# Side-chain replacements in a minibinder against a formaldehyde-activating enzyme

A phenylalanine in a loop was the only aromatic residue of the target site, which also took in parts of nearby strands and a helical stretch near the C-terminus. The target was the glutathione-dependent formaldehyde-activating enzyme of Ewingella americana, or possibly one domain of it.

Target sequence: MSEQKSSHKGHCRCGKVELTITRPPIMTAACHCTGCQRMTSSAFSMGALVPADAFAVTRGEPEIGGLHGDSNHYHCGHCKSWLFSRPTGFESIVIVKTVMFDDLRDLPPFMETWTSEKLPWASTPAAHSYAQFPPPADLPKLIQQFASR

Starting binder, 64 residues: QHHHHHHLGGGDDDEEELEELIDFLQTIIQMVRNGHMSPSYIKILLEIFLKFVKEIIDELLKKQ

Backbone model:
Amino acid sequence: MSEQKSSHKGHCRCGKVELTITRPPIMTAACHCTGCQRMTSSAFSMGALVPADAFAVTRGEPEIGGLHGDSNHYHCGHCKSWLFSRPTGFESIVIVKTVMFDDLRDLPPFMETWTSEKLPWASTPAAHSYAQFPPPADLPKLIQQFASR
Amino acid sequence: QHHHHHHLGGGDDDEEELEELIDFLQTIIQMVRNGHMSPSYIKILLEIFLKFVKEIIDELLKKQ
Repeated sequence: MSEQKSSHKGHCRCGKVELTITRPPIMTAACHCTGCQRMTSSAFSMGALVPADAFAVTRGEPEIGGLHGDSNHYHCGHCKSWLFSRPTGFESIVIVKTVMFDDLRDLPPFMETWTSEKLPWASTPAAHSYAQFPPPADLPKLIQQFASR
Repeated sequence: QHHHHHHLGGGDDDEEELEELIDFLQTIIQMVRNGHMSPSYIKILLEIFLKFVKEIIDELLKKQ
């Protein structure tokens, strides 16, 4: 296991669910899709891709919320904070909501997705913007660029 | 614009997707050979690669 310093800790709004990450994110993204707008009551959601083996729920029991489609979205059962998602077919990745983590909420998005649905007044400092989603061939390059920023 | 297999002249799309698959694999190989990646990171890249292959295969099967 890496000798990284402290783990990054997070919690839902009410504190009943606590989370940890033991490795830094491999990507940060803002998603402008209308689903994320409605799930967050905001212009976009802020997520970070982390290795699944570096993520743990350390207190409480998150509940699956919203639609289950191709991703399981996990919420606190009490305060309804959206905490993380597990995309179907990508067992090695968890997408955490960065604003739930003490040390991650200040990270800007490196990329943004679904800008075809963004609110006209919303902007982010993302270095890479996609009308929908990055082509799969771009993903390794984006991850390398994020790591070396 | 990148189209998920949707946007260029007919057979050229297939050749372009195959070249993208080769480039993806070469990038993964180079990252592994650099020797600084954790197993978790390699696993994530391999899962992304397999999804890319699956999408190409699914498109080829639709043409039959």

All structures and binding effects here came from calculation, with nothing measured in the laboratory. Each step applied one or more replacements to the incumbent, the best design up to that point, and was judged against it.

## Step 1: F24M

F24M, in the binder's first helix, was computed to be favorable. The starting design had no reliable placement on the target, whereas Met24 rested against the target's Pro136, Ala137 and Pro140. A flexible, unbranched side chain may have fitted these small nonpolar residues better than a rigid ring. This variant became the incumbent.

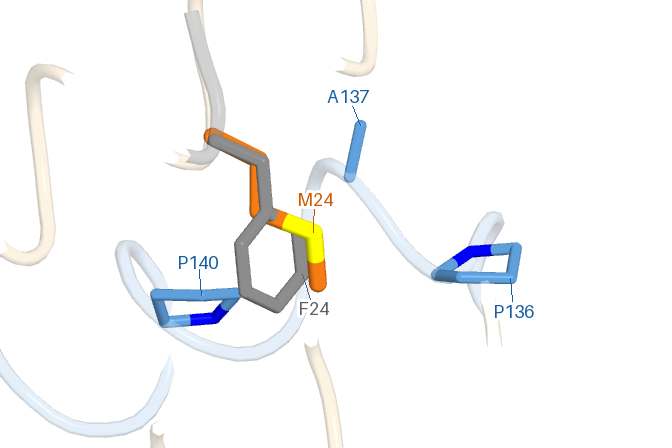
F24M beside the target's Pro136, Ala137 and Pro140, with the old side chain gray, the new one orange and target residues blue. Dashes in these pictures mark polar contacts in a single prediction; the text counts only contacts that most of the models share.

## Step 2: K43Q

K43Q, in the second helix, scored level with the incumbent. Lys43 had only grazed the target's Ser92, and Gln43 sat more fully against it. The binder's His2 also reached the target's Cys33, and its His3 made a backbone hydrogen bond to the target's Asp70. These additions brought no net advantage, and Lys43 stayed.

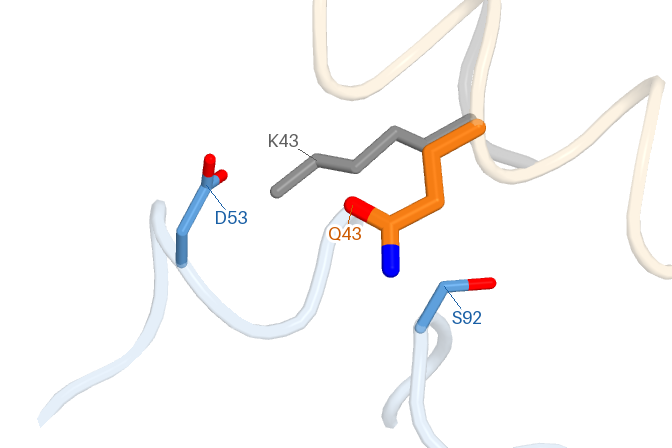
K43Q with the target's Asp53 and Ser92.

## Step 3: H2L

The predicted effect of H2L, in the binder's N-terminal loop, was neutral. His2 had lain against the target's Phe133, while Leu2 found no lasting partner. The histidine's contact therefore seemed dispensable, and the incumbent was unchanged.

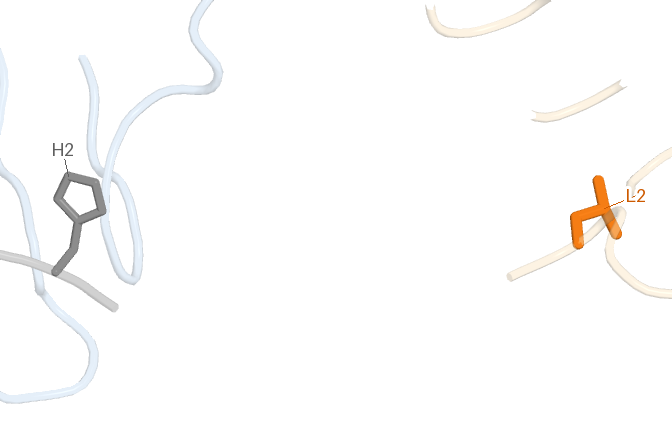
H2L, with the old binder laid onto the new pose and no target residue near enough to draw.

## Step 4: E47V/K51Y

E47V/K51Y, both in the second helix, came out behind in the prediction. Glu47 had touched the target's Phe90 and Ser92, hydrogen-bonding to both the side chain and backbone of the serine, and Lys51 had leaned on Phe90. The variant could not be placed reliably and was dropped. Valine has no side-chain group for such bonds, a plausible cause, although the bulky Tyr51 could also have been responsible.

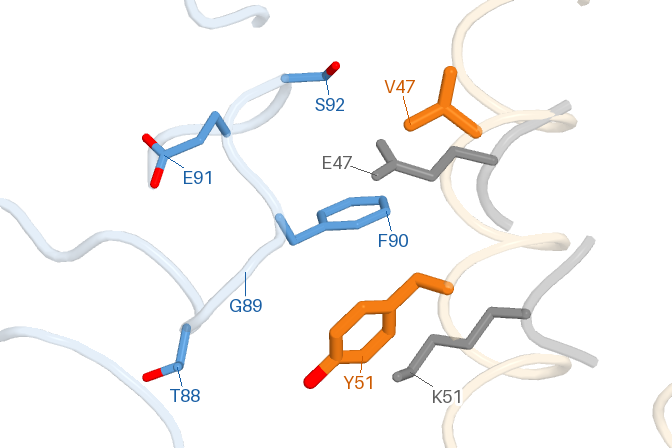
E47V/K51Y beside the target's Thr88, Gly89, Phe90, Glu91 and Ser92.

## Step 5: H3M

H3M made no appreciable difference to the prediction and was not kept. His3 had touched the target's Trp114, but Met3 made no persistent contact. As in step 3, the N-terminal loop gave up an aromatic partner at no evident cost, suggesting that it contributed little.

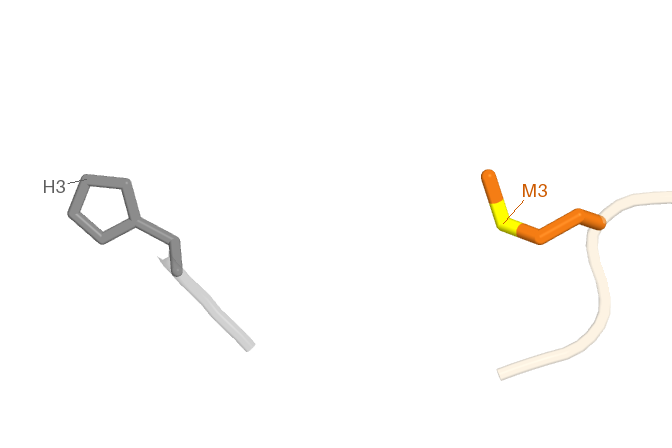
H3M, with the old binder superposed on the new pose and no target residue within drawing range.

## Step 6: S38K/I44Y

S38K/I44Y was computed to be unfavorable. Ser38, in the loop between the binder's helices, had hydrogen-bonded to the target's Arg23. Ile44, in the second helix, had nestled among the target's Ile26, Pro51, Ser92 and Ile93. The variant had no dependable pose and was discarded. Lysine may have been repelled by the arginine, or tyrosine may have overfilled the largely nonpolar patch; this step could not separate the two.

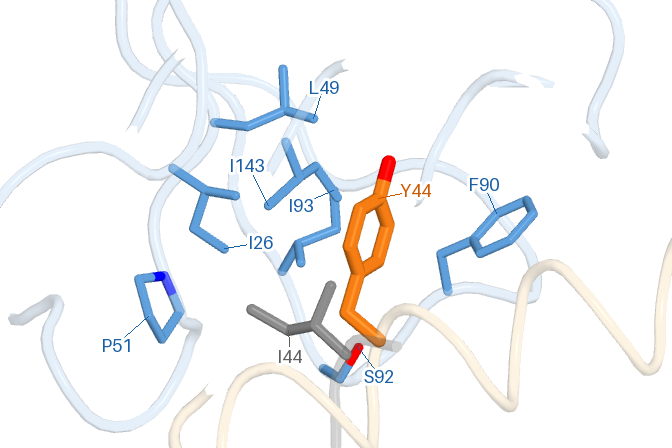
I44Y among target residues including Ile26, Pro51, Ser92 and Ile93.

## Step 7: I44L/I48L

I44L/I48L scored below the incumbent. Ile44 had occupied the patch just described, and Ile48, one helical turn along, had bridged the target's Phe90 and Leu139. With two leucines, the binder's placement became uncertain, so both isoleucines stayed. Leucine matches isoleucine in size and is similarly hydrophobic, but it branches one carbon farther from the backbone. Shape therefore probably mattered at one or both positions.

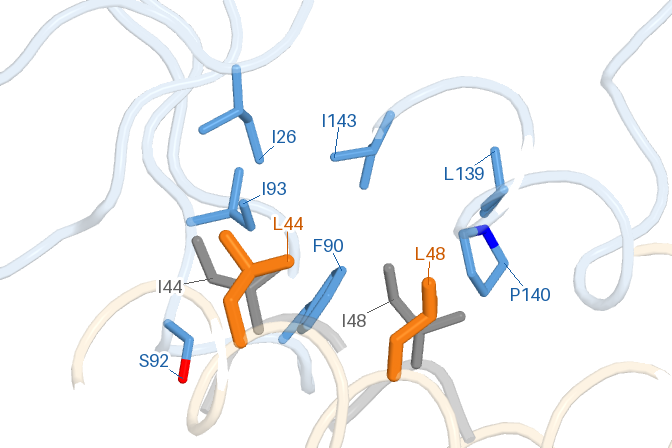
I44L/I48L with target residues including Ile26, Phe90, Ile93 and Leu139.

## Step 8: S38E/I48Y

S38E/I48Y came out about even in the prediction. Glu38 only brushed the target's Arg23, whose hydrogen bond passed from the binder's Ser38 to Ser40. Tyr48 kept the isoleucine's partners, Phe90 and Leu139, added Pro136 and Pro140, and hydrogen-bonded to the Pro136 backbone.

Elsewhere, the binder's Ile44 and Glu47 gained the target's Phe90 and Glu91, respectively, while its Met24 lost Pro140 and its Tyr41 lost Ile143. Gains and losses may have canceled. Position 48 evidently had room for a ring, but the pair was not adopted.

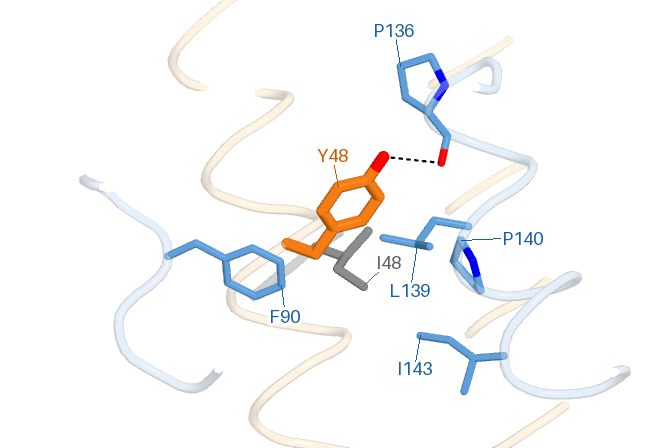
I48Y with the target's Phe90, Pro136, Leu139, Pro140 and Ile143.

## Step 9: H5G/G11K

H5G/G11K scored much like the incumbent, which stayed in place. Neither position 5, in the N-terminal loop, nor position 11, in the first helix, held a steady contact with the target before or after. Lysine generally suits a helix better than glycine does, but no benefit showed here.

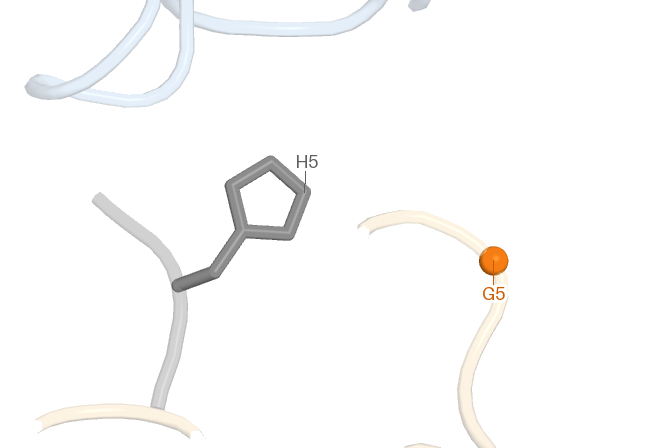
H5G, with the old binder laid onto the new pose and no target residue close enough to show.

## Step 10: Y41T

For Y41T, in the second helix, the predicted effect was positive. Tyr41 had pressed against the target's Ile26 and Ile143, which Thr41 only skimmed. The pose shifted, however: the binder's Leu45 now met the target's Leu139 and Ile143, and its Ser40 hydrogen-bonded to Arg23. Removing the large ring may have let the helix seat better, so that a residue gave up contact while its neighbors gained. Thr41 was carried forward.

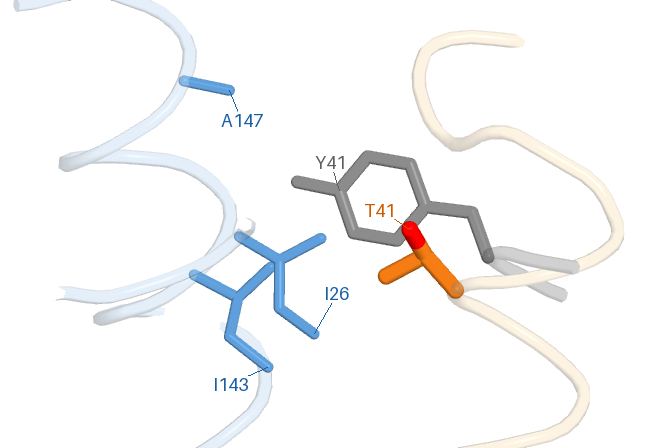
Y41T with the target's Ile26, Ile143 and Ala147.

## Step 11: H36M/K51N

H36M/K51N scored above the incumbent and replaced it. In the connecting loop, Met36 lay against the target's Gln144, which His36 had hardly reached. Asn51 preserved the lysine's contact with the target's Phe90 and added a hydrogen bond to the Gly89 backbone, a natural role for a short amide beside a loop.

The pose moved again, bringing the binder's Ser38 and Pro39 against the target's Glu3, with a backbone hydrogen bond from Ser40 to the same residue. Neither replacement was tested alone, so the gain belonged to the pair.

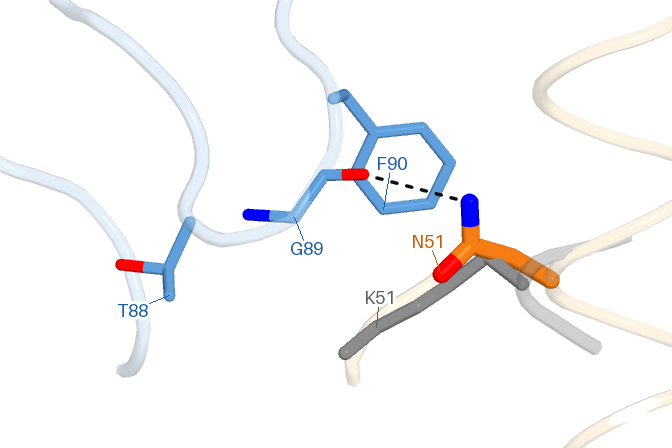
K51N beside the target's Thr88, Gly89 and Phe90.

## Step 12: M37A/I44V

M37A/I44V came out ahead in the prediction and became the incumbent. Met37, in the connecting loop, had lightly touched the target's Met1 and Pro140; Ala37 had no regular partner. Val44 retained the target's Ile26, Pro51, Ser92 and Ile93 but lost Leu49, which Ile44 had by then reached.

The binder repositioned, and its first helix engaged the target's helical stretch: Thr27 met Gln144, Gln30 hydrogen-bonded to it, and Met31 met Ile143. Meanwhile Met24 let go of Pro136, and Ser38 and Pro39 left Glu3. Trimming either side chain may have allowed the move. Valine also kept isoleucine's branch next to the backbone, which the tyrosine and leucine tried here lacked.

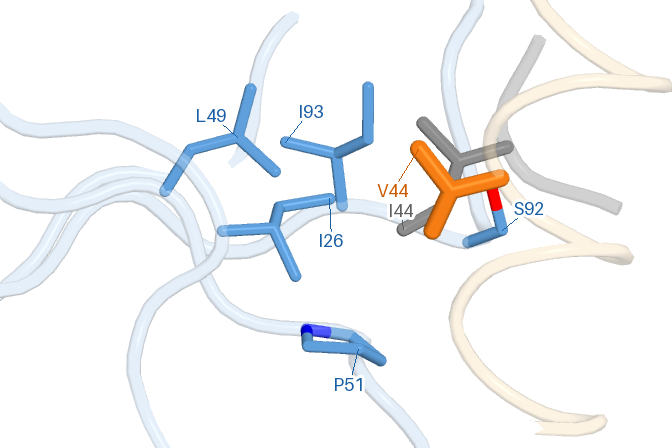
I44V among the target's Ile26, Leu49, Pro51, Ser92 and Ile93.

## Step 13: E15I

E15I, in the first helix, was computed to be roughly neutral and was not retained. Neither side chain made sustained contact with the target. A salt bridge appeared between the binder's Lys43 and the target's Asp53, far along the chain from the replacement, without improving the overall result.

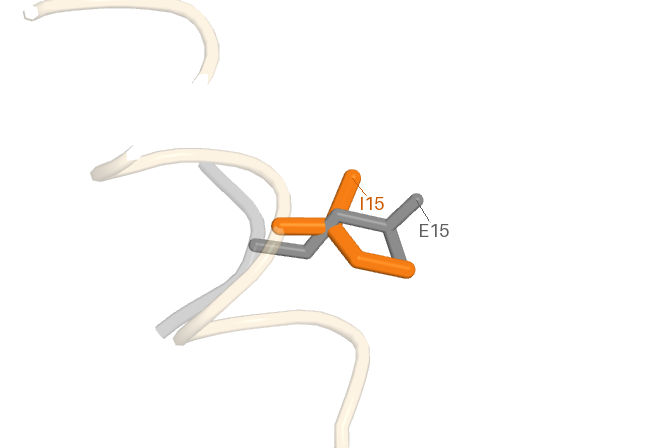
E15I, with no target residue near enough to draw.

## Step 14: E20F/N51Q

The predicted effect of E20F/N51Q was negative, and the incumbent stood. Phe20, in the first helix, touched the target's Ala137 as Glu20 had. Gln51 reproduced the asparagine's hydrogen bond to the Gly89 backbone and its contact with Phe90. The contacts did not explain the decline or show which replacement caused it.

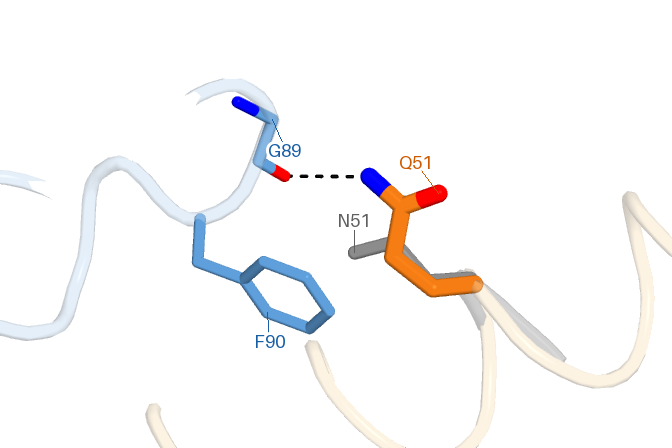
N51Q with the target's Gly89 and Phe90.

## Step 15: G10N

G10N, just before the first helix, scored on a par with the incumbent. Position 10 stayed clear of the target with either residue. The binder's Met24 regained the target's Pro136, to no apparent benefit, and Gly10 remained.

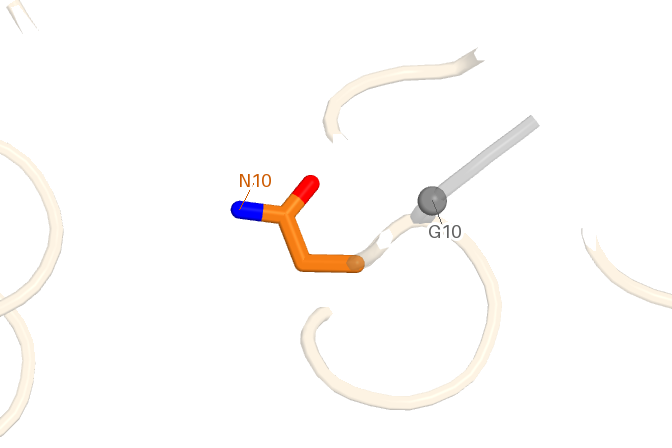
G10N, with no target residue within drawing range.

## Step 16: D23E/Q30D

D23E/Q30D, both in the first helix, came out neither ahead nor behind in the prediction. Binder position 23 had no stable contact with either acid. The shorter Asp30 lost the glutamine's hydrogen bond to the target's Gln144 and kept only a glancing touch. That bond appeared inessential, at least in this pairing, and the incumbent was retained.

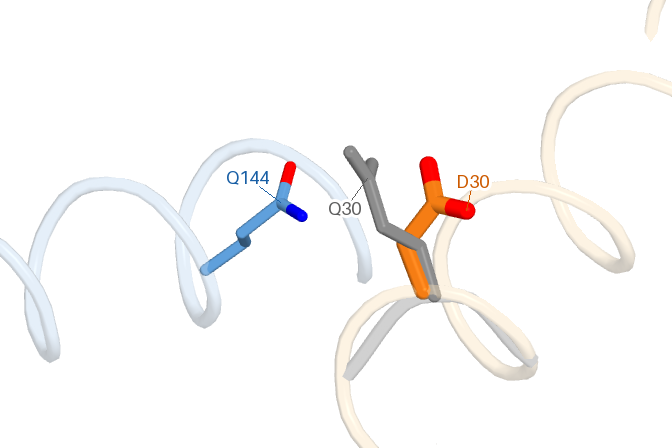
Q30D beside the target's Gln144.

## Step 17: Q30L

Q30L was computed to be unfavorable and was set aside. Leu30 lost the hydrogen bond and all steady contact with the target's Gln144, although the binder's Met24 gained Pro136 and its Ile28 gained Pro140. Since Asp30 had also lacked the bond without a penalty, its loss was an incomplete explanation. More likely, this position suited a polar side chain beside the target's amide.

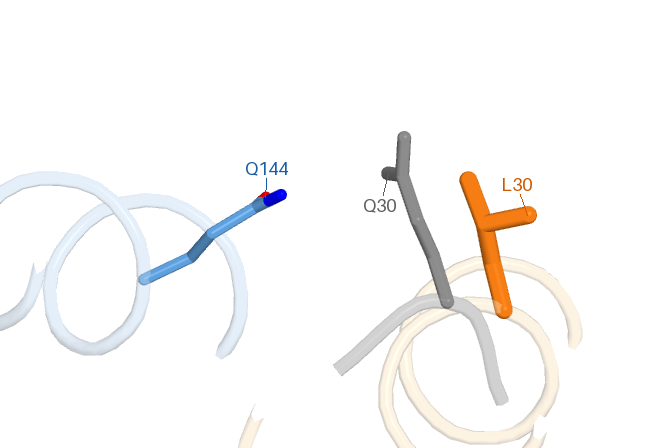
Q30L beside the target's Gln144.

## The final design

The best design overall came from step 12 and carried F24M/H36M/M37A/Y41T/I44V/K51N. It scored far above the start, and its interface was modelled with confidence.

Final sequence: QHHHHHHLGGGDDDEEELEELIDMLQTIIQMVRNGMASPSTIKVLLEIFLNFVKEIIDELLKKQ

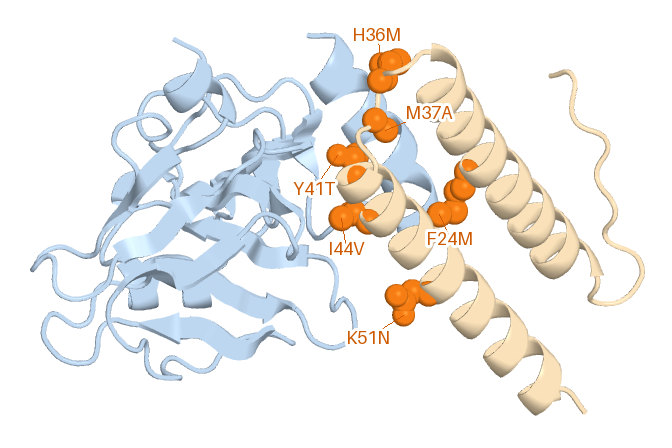
The final complex, with the target pale blue, the binder pale orange and side chains that differ from the start as orange spheres.

## What the predictions favored

The predictions favored a nonpolar core of modest side chains. The binder's Met24 covered the target's Ala137 and Pro140, with Met31, Leu45, Ile48 and Phe52 spread over Pro136, Leu139, Pro140 and Ile143. Facing the target's strands, the preferred residues were a small threonine at binder position 41 and a compact, branched valine at 44.

Polar groups bordered this core. The binder's Glu47 and Asn51 hydrogen-bonded to the target loop from Gly89 to Ser92 while flanking Phe90, and its Ser40 bonded to Asp53. Around the target's Gln144 lay the binder's Thr27, Met36 and a polar residue at 30.

Single replacements argued against phenylalanine at binder position 24, tyrosine at 41 and leucine at 30. Paired replacements gave less certain warnings against tyrosine or leucine at 44, leucine at 48, lysine at 38, loss of Glu47, phenylalanine at 20, and tyrosine or glutamine at 51. Changes near the binder's N-terminus offered no predicted gain.